Designing a minibinder for a bacterial SET domain methyltransferase

A tryptophan in a surface loop marks this site on the target, a SET domain-containing protein-lysine N-methyltransferase from candidate-phyla bacteria. An 83-residue minibinder meets it with its third helix, while the following loop and fourth helix reach neighboring target loops. All structures and outcomes here are computed predictions about the interface, not measurements.

Target sequence: MSEIFEIKESGSLGRGLFATRLIKKDELILEFTGPIISFEEALQKPLDKLSCPLQIGSREYIDIQEPGVLANHSCSPNAGVKKDHYLMAIEDILPGQEIFYDYSTTMDEDNWTLECKCGSPNCRHIIGDFRHLPLDIQKKYLDLNIVQSFIAKKLLANIAQHRI

Starting binder: GEREREAVSKLEELLDRAERMSDEEKSAAIQEIIKEFSESERIQNVIMMVKMGALGPHPEYRQSPKYLKEQVRKVREQIEAEE

Co-folded model of the target and the binder:
Amino acid sequence: MSEIFEIKESGSLGRGLFATRLIKKDELILEFTGPIISFEEALQKPLDKLSCPLQIGSREYIDIQEPGVLANHSCSPNAGVKKDHYLMAIEDILPGQEIFYDYSTTMDEDNWTLECKCGSPNCRHIIGDFRHLPLDIQKKYLDLNIVQSFIAKKLLANIAQHRI
Amino acid sequence: GEREREAVSKLEELLDRAERMSDEEKSAAIQEIIKEFSESERIQNVIMMVKMGALGPHPEYRQSPKYLKEQVRKVREQIEAEE
Repeated sequence: MSEIFEIKESGSLGRGLFATRLIKKDELILEFTGPIISFEEALQKPLDKLSCPLQIGSREYIDIQEPGVLANHSCSPNAGVKKDHYLMAIEDILPGQEIFYDYSTTMDEDNWTLECKCGSPNCRHIIGDFRHLPLDIQKKYLDLNIVQSFIAKKLLANIAQHRI
Repeated sequence: GEREREAVSKLEELLDRAERMSDEEKSAAIQEIIKEFSESERIQNVIMMVKMGALGPHPEYRQSPKYLKEQVRKVREQIEAEE
């Protein structure tokens, strides 16, 4: 447990990460770490050997371990993933507040969706791929530099292809 | 194609029985589907969704068989729309 957050119960979300002090906007919270695995490796792994794959490329993942794996999703996040594996505050996070990021900023899984129970007023009810987010939300996240680089590159390539 | 439709049917059959299956039984059934139907990227994706949704190591993010069946049906619709 780092001195800037602690692990606590987060109700129906299981465990979560909670600020122990003020975490300033743009401050590093943690680095996501774990083995680099392919989609096929993740598909074949026994469930007791698999944690939570964080997507870093087309069919490429970090199988993230504690404590990073305990960071929960919110549709109204106070943190985001910069440079593919650094969880950074995107606003001031007060002591006792849970640290959340929007999982969709790291997803390009095609048909994989999760029911969202984050409870925020703007909850989308579904956690799914970045490309399915409302366009204004996509722009906000891209401007904050909290979208996985491979996803951002795919969007840029699509724009360039269609402008010709 | 026909192999993708077979894979989807196997997943639907599993999900129809899932509430009456142990985690070990579900895991074994999913492993058999992986062995038989892992050629298509789309099918690999839906199998992974079912694997993690039904049996993922973080129980708070598991999904109901009803939810998973609905997502599998969406994949079936995509396959059928291409034909």

Replacements are always in the binder. Each candidate is built on and compared with the working design, the best so far.

Is the E41F, E60Q, Y67F candidate a stronger or weaker binder than the starting design? Stronger, by prediction, and all three replacements carry forward. In helix 3, F41 gives up a salt bridge to target R59 but still rests against it. The loop's Q60 gains hydrogen bonds to target N72 and Y103. In helix 4, F67 loses a hydrogen bond to target T113 but keeps touching L114, E115 and I126. The credit cannot be divided among them.

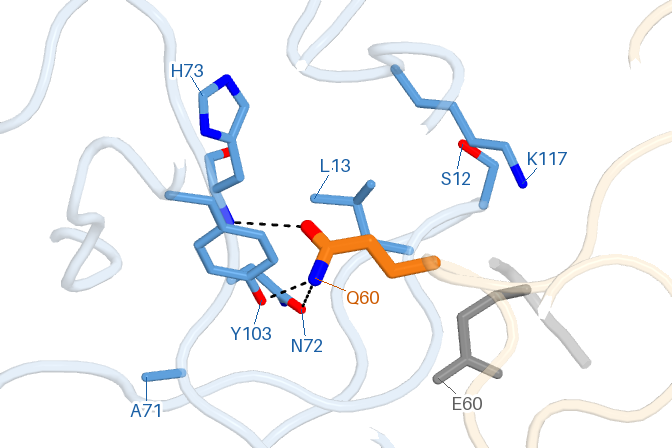
E60Q near target L13, N72 and Y103, with the old side chain gray, the new one orange and target residues blue. The close-ups each come from a single predicted structure, whose polar contacts are dashed; the description keeps to bonds found in a majority of the models.

Are N45V and G56S neutral for binding? No, they are predicted to be beneficial, and both join the working design. V45 trades hydrogen bonds to target R59 and the E109 backbone for added packing against E109 and W112, the site's tryptophan. A nonpolar side chain may suit this aromatic neighborhood. Loop position 56 only grazes target L50 either way.

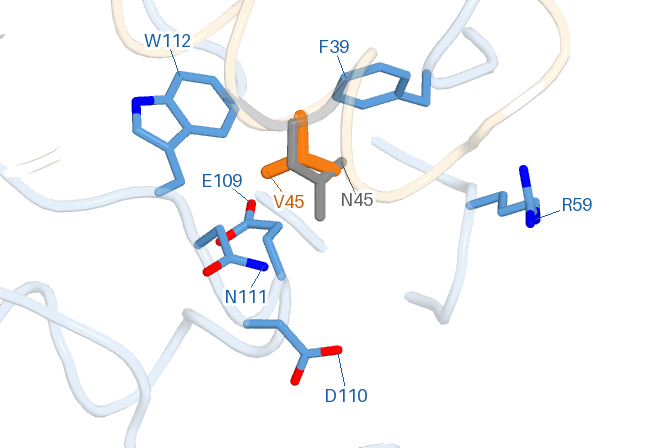
N45V among target F39, R59, E109 and W112.

Do I34L, M49Q and L55A make a better binder? No, a far worse one in the prediction. L34 still meets target L43, but A55 scarcely reaches target L47. Q49 gains hydrogen bonds to target T113, while binder M52 loses target L50 and C52. The new bonds apparently cannot repay the lost packing.

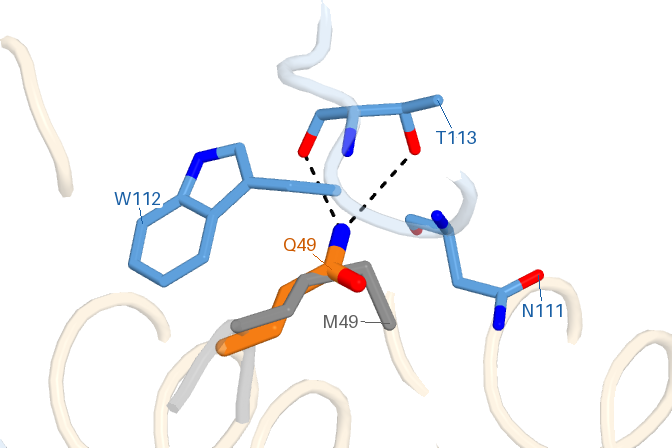
M49Q beside target W112 and T113.

Do I47L and Q71N make the binder stickier? No, it is modelled as far less sticky. Position 47 still just brushes target L43, and the shorter N71 in helix 4 keeps the hydrogen bond to target T113. Binder Q31 and Q60 lose hydrogen bonds elsewhere, but the contacts hardly explain so large a drop.

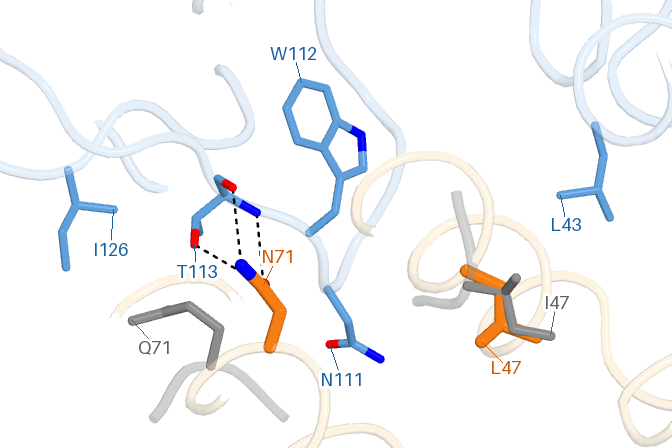
Q71N and I47L with target T113 and L43.

Is the P57Y, Q60E, Y61E candidate stronger or weaker than the working design? Far weaker, by prediction, and it cannot be placed reliably on the target. Previously, Q60 touched target N72 and Y103, and Y61 lay against target C52, Y103 and L114. Removing a proline and an aromatic ring while adding two charges may unsettle this loop.

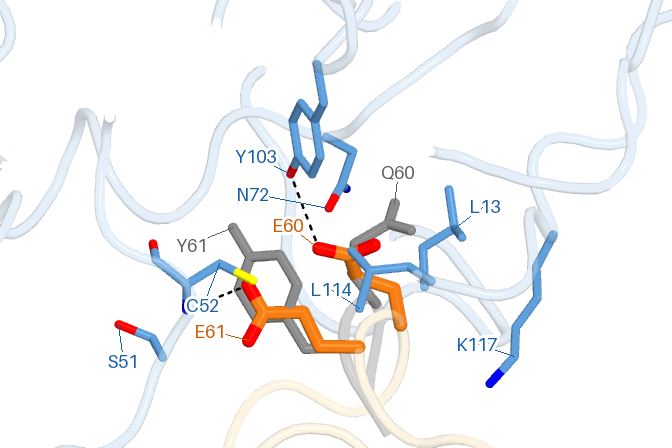
Q60E and Y61E near target C52, N72 and Y103.

Are F41S and Q44V neutral for binding? Yes, about neutral as computed, and neither is kept. S41 swaps packing against target F39 and R59 for hydrogen bonds to R59, while V44 retains target F39 but loses L43. Polar gains may offset nonpolar losses.

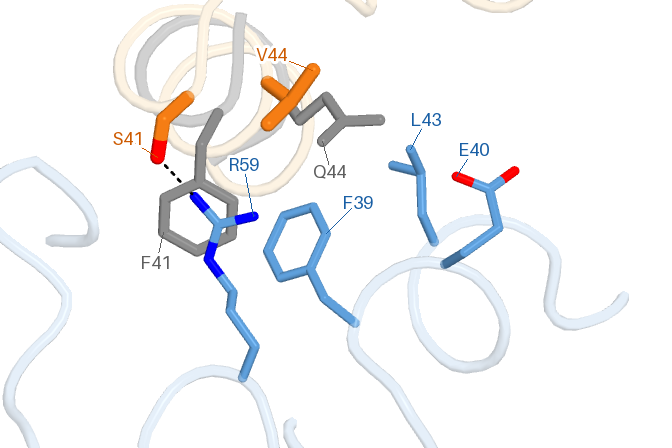
Q44V and F41S facing target F39, L43 and R59.

Do Q44E and I47R make a better binder? No, a worse one is predicted. E44 stays on target F39 but brings a negative charge close to target E40, a plausible source of repulsion. R47 loses isoleucine's light touch on target L43 and finds no lasting partner.

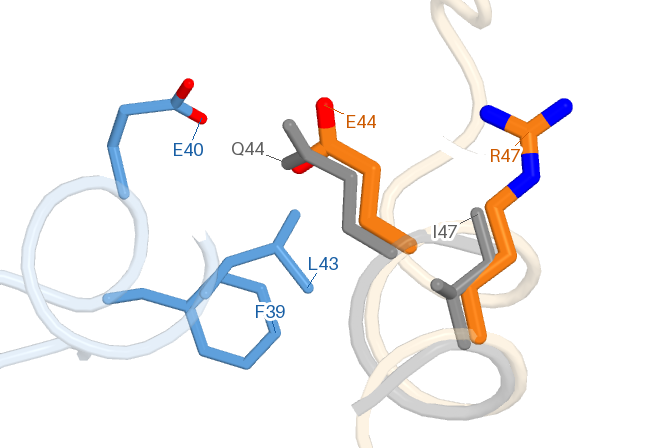
Q44E and I47R near target F39, E40 and L43.

Do Q44F, V46L and L55A make the binder stickier? No, far less sticky in the model. F44 touches target F39 and L43 just as glutamine does, and L46 loses a faint contact with target N111. Again A55 falls short of target L47 and binder M52 loses target L50, hinting that leucine at 55 supports this patch.

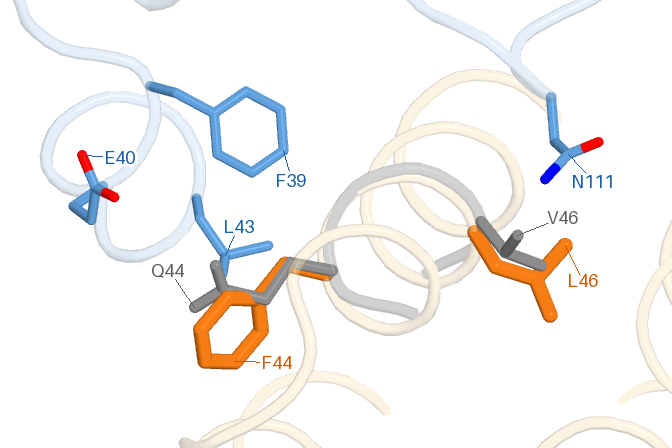
Q44F and V46L with target F39, L43 and N111.

Is the M49G, Y61F candidate stronger or weaker? It is predicted to be far weaker. Glycine surrenders most of methionine's contact with target W112 and T113 and may loosen helix 3. F61, lacking the hydroxyl, loses the hydrogen bond to target Y103, along with contact with L114. Either could be responsible.

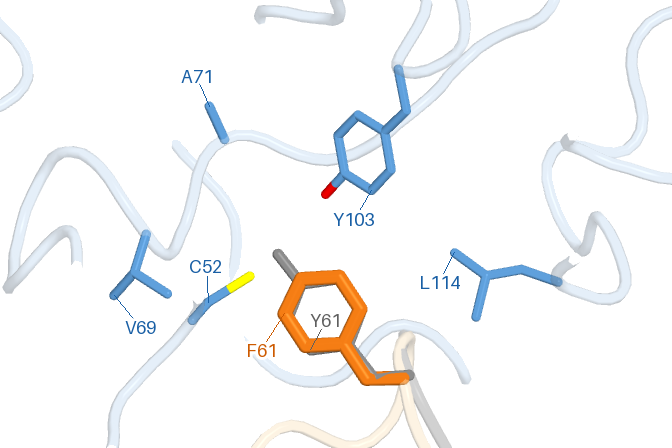
Y61F among target C52, Y103 and L114.

Are E24A, K51Q and M52Q neutral for binding? No, they are computed to be highly detrimental, and the binder shifts position. A24, in helix 2, gives up only a glancing contact with target L47. Q51, however, loses lysine's hydrogen bonds to the backbone of target L43 and K45. Q52 keeps target W112 but loses L50, S51 and C52, suggesting that an amide poorly replaces methionine's nonpolar reach.

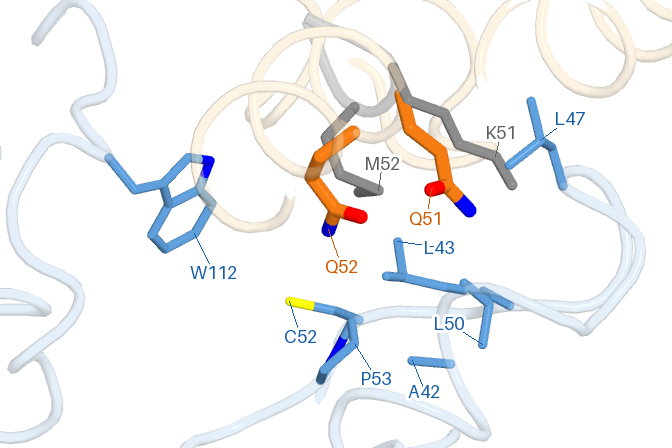
M52Q and K51Q near target L43, L50, C52 and W112.

Do M48D and Q63S make a better binder? Yes, the prediction says they do, and both enter the working design. D48 loses target A42 but stays against F39, L43 and W112, and adds a hydrogen bond to W112. Its carboxylate is a plausible partner for the tryptophan's ring NH. The loop's S63 sheds packing against target L114 and E115 but keeps its hydrogen bond to the E115 backbone.

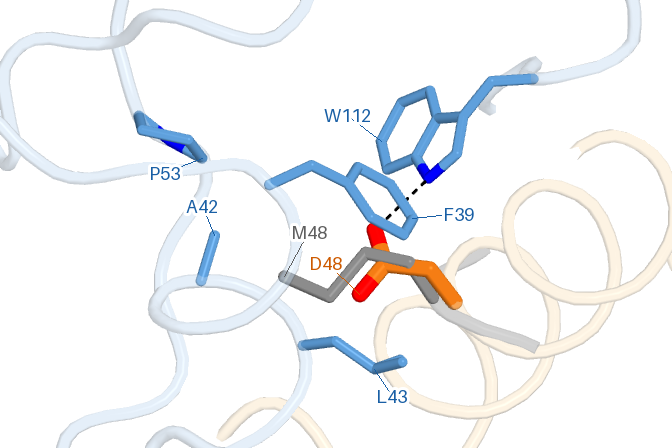
M48D among target F39, L43 and W112.

Do S27A, Q71E and K74R make the binder stickier? No, about equally sticky as modelled, so they are not kept. A27, in helix 2, still touches target L47, E71 still hydrogen-bonds to target T113, and R74 skims target I126 as lysine does.

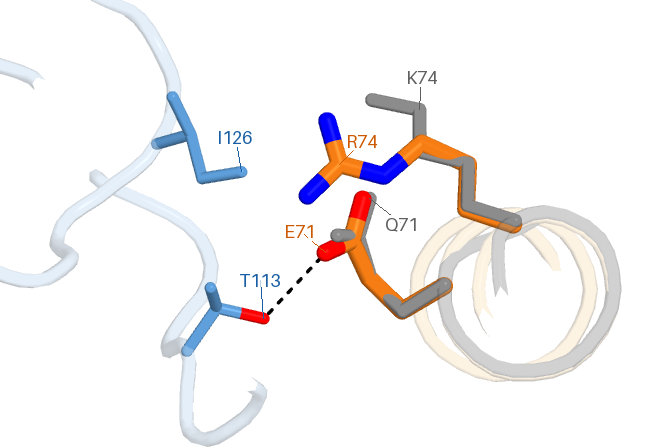
Q71E and K74R beside target T113 and I126.

Is the S9E, D48L candidate stronger or weaker? Weaker, by prediction. Position 9, in helix 1, has no stable target contact either way. L48 regains target A42 but cannot hydrogen-bond to W112. Designs with methionine or leucine here both trail the one with aspartate, suggesting that this bond matters, though neither comparison isolates it.

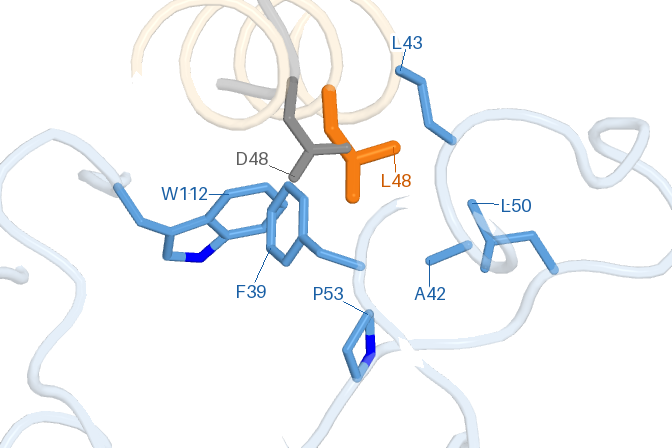
D48L among target F39, A42, L43 and W112.

Are M49V, P59L and S64T neutral for binding? No, they are predicted to be very detrimental. The shorter V49 keeps target W112 but loses T113. In the loop, L59 keeps a backbone hydrogen bond to target K117 but loses proline's fit against L13 and G14. T64 exchanges one hydrogen bond to target E115 for packing. The loss may be shared among them.

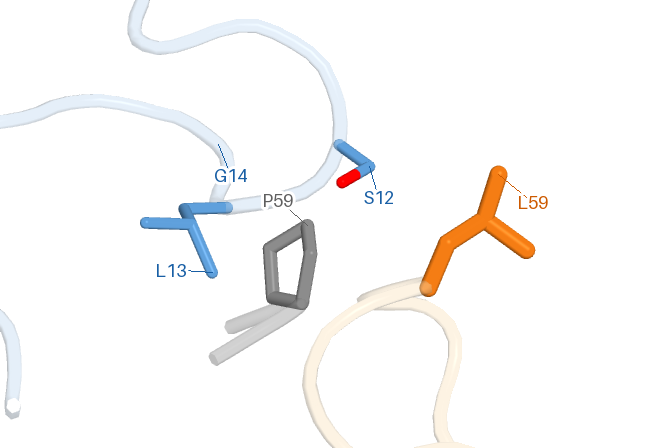
P59L beside target S12, L13 and G14.

Do S27A and Q71E alone make a better binder? No, the predicted binding is about the same, and they are not kept. Their contacts with target L47 and T113 persist, and the similar result with K74R suggests that replacement matters little.

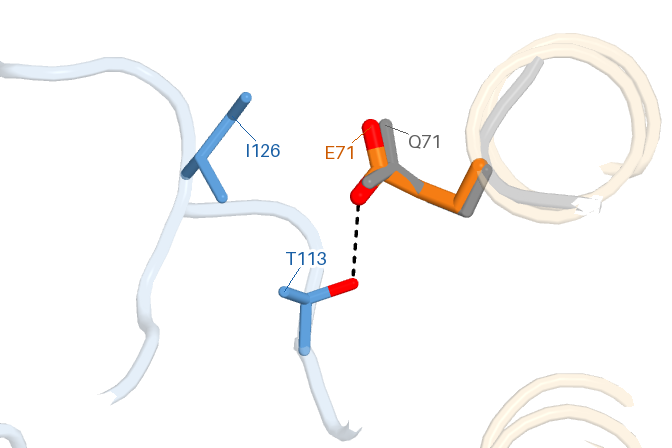
Q71E near target T113 and I126.

Do V45D, F67L and Q78E make the binder stickier? No, less sticky as computed. D45 gains a salt bridge to target R59 but sits near the negative E109 and loses F39 and W112. L67 loses target T113 and L114, and E78, in helix 4, drops the hydrogen bond to target N111. One salt bridge apparently does not cover these costs.

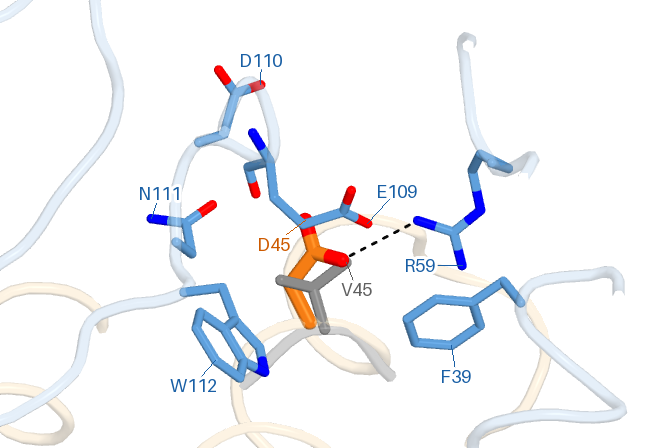
V45D among target F39, R59, E109 and W112.

The best design carries E41F, N45V, M48D, G56S, E60Q, Q63S and Y67F. It is predicted to bind far better than the starting design, with a confidently modelled interface.

Final sequence: GEREREAVSKLEELLDRAERMSDEEKSAAIQEIIKEFSESFRIQVVIDMVKMGALSPHPQYRSSPKFLKEQVRKVREQIEAEE

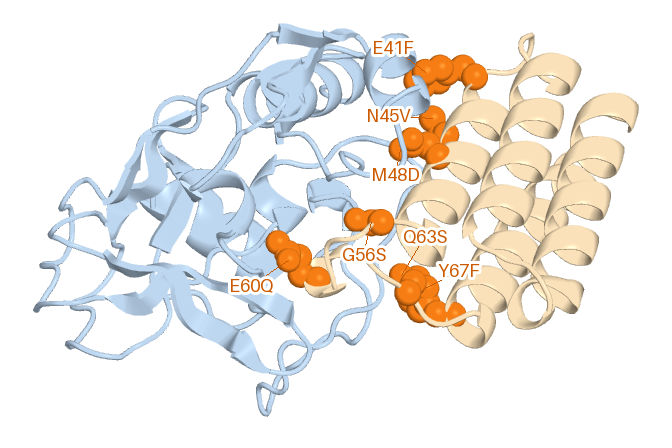
The final complex, with the target pale blue, the binder pale orange and side chains that differ from the start as orange spheres.

What does this target want from a binder? Because replacements come in groups, the lessons for single positions are inferences. The predictions favor surrounding target W112 from helix 3, with valine at 45, a hydrogen-bonding aspartate at 48 and long, nonpolar methionines at 49 and 52. They favor lysine at 51 to reach the target backbone and leucine at 55 to cover target L47. In the binder's loop they favor proline at 59, neutral glutamine at 60 and tyrosine at 61. In helix 4 they favor an aromatic ring at 67, with glutamine or glutamate at 71 for target T113. Positions 27, 41 and 74 appear more tolerant.

The predictions disfavor shortening the side chains at 49 and 55, making 52 polar, loading the loop with acids, and placing negative charge at 44 or 45, beside target E40 and E109.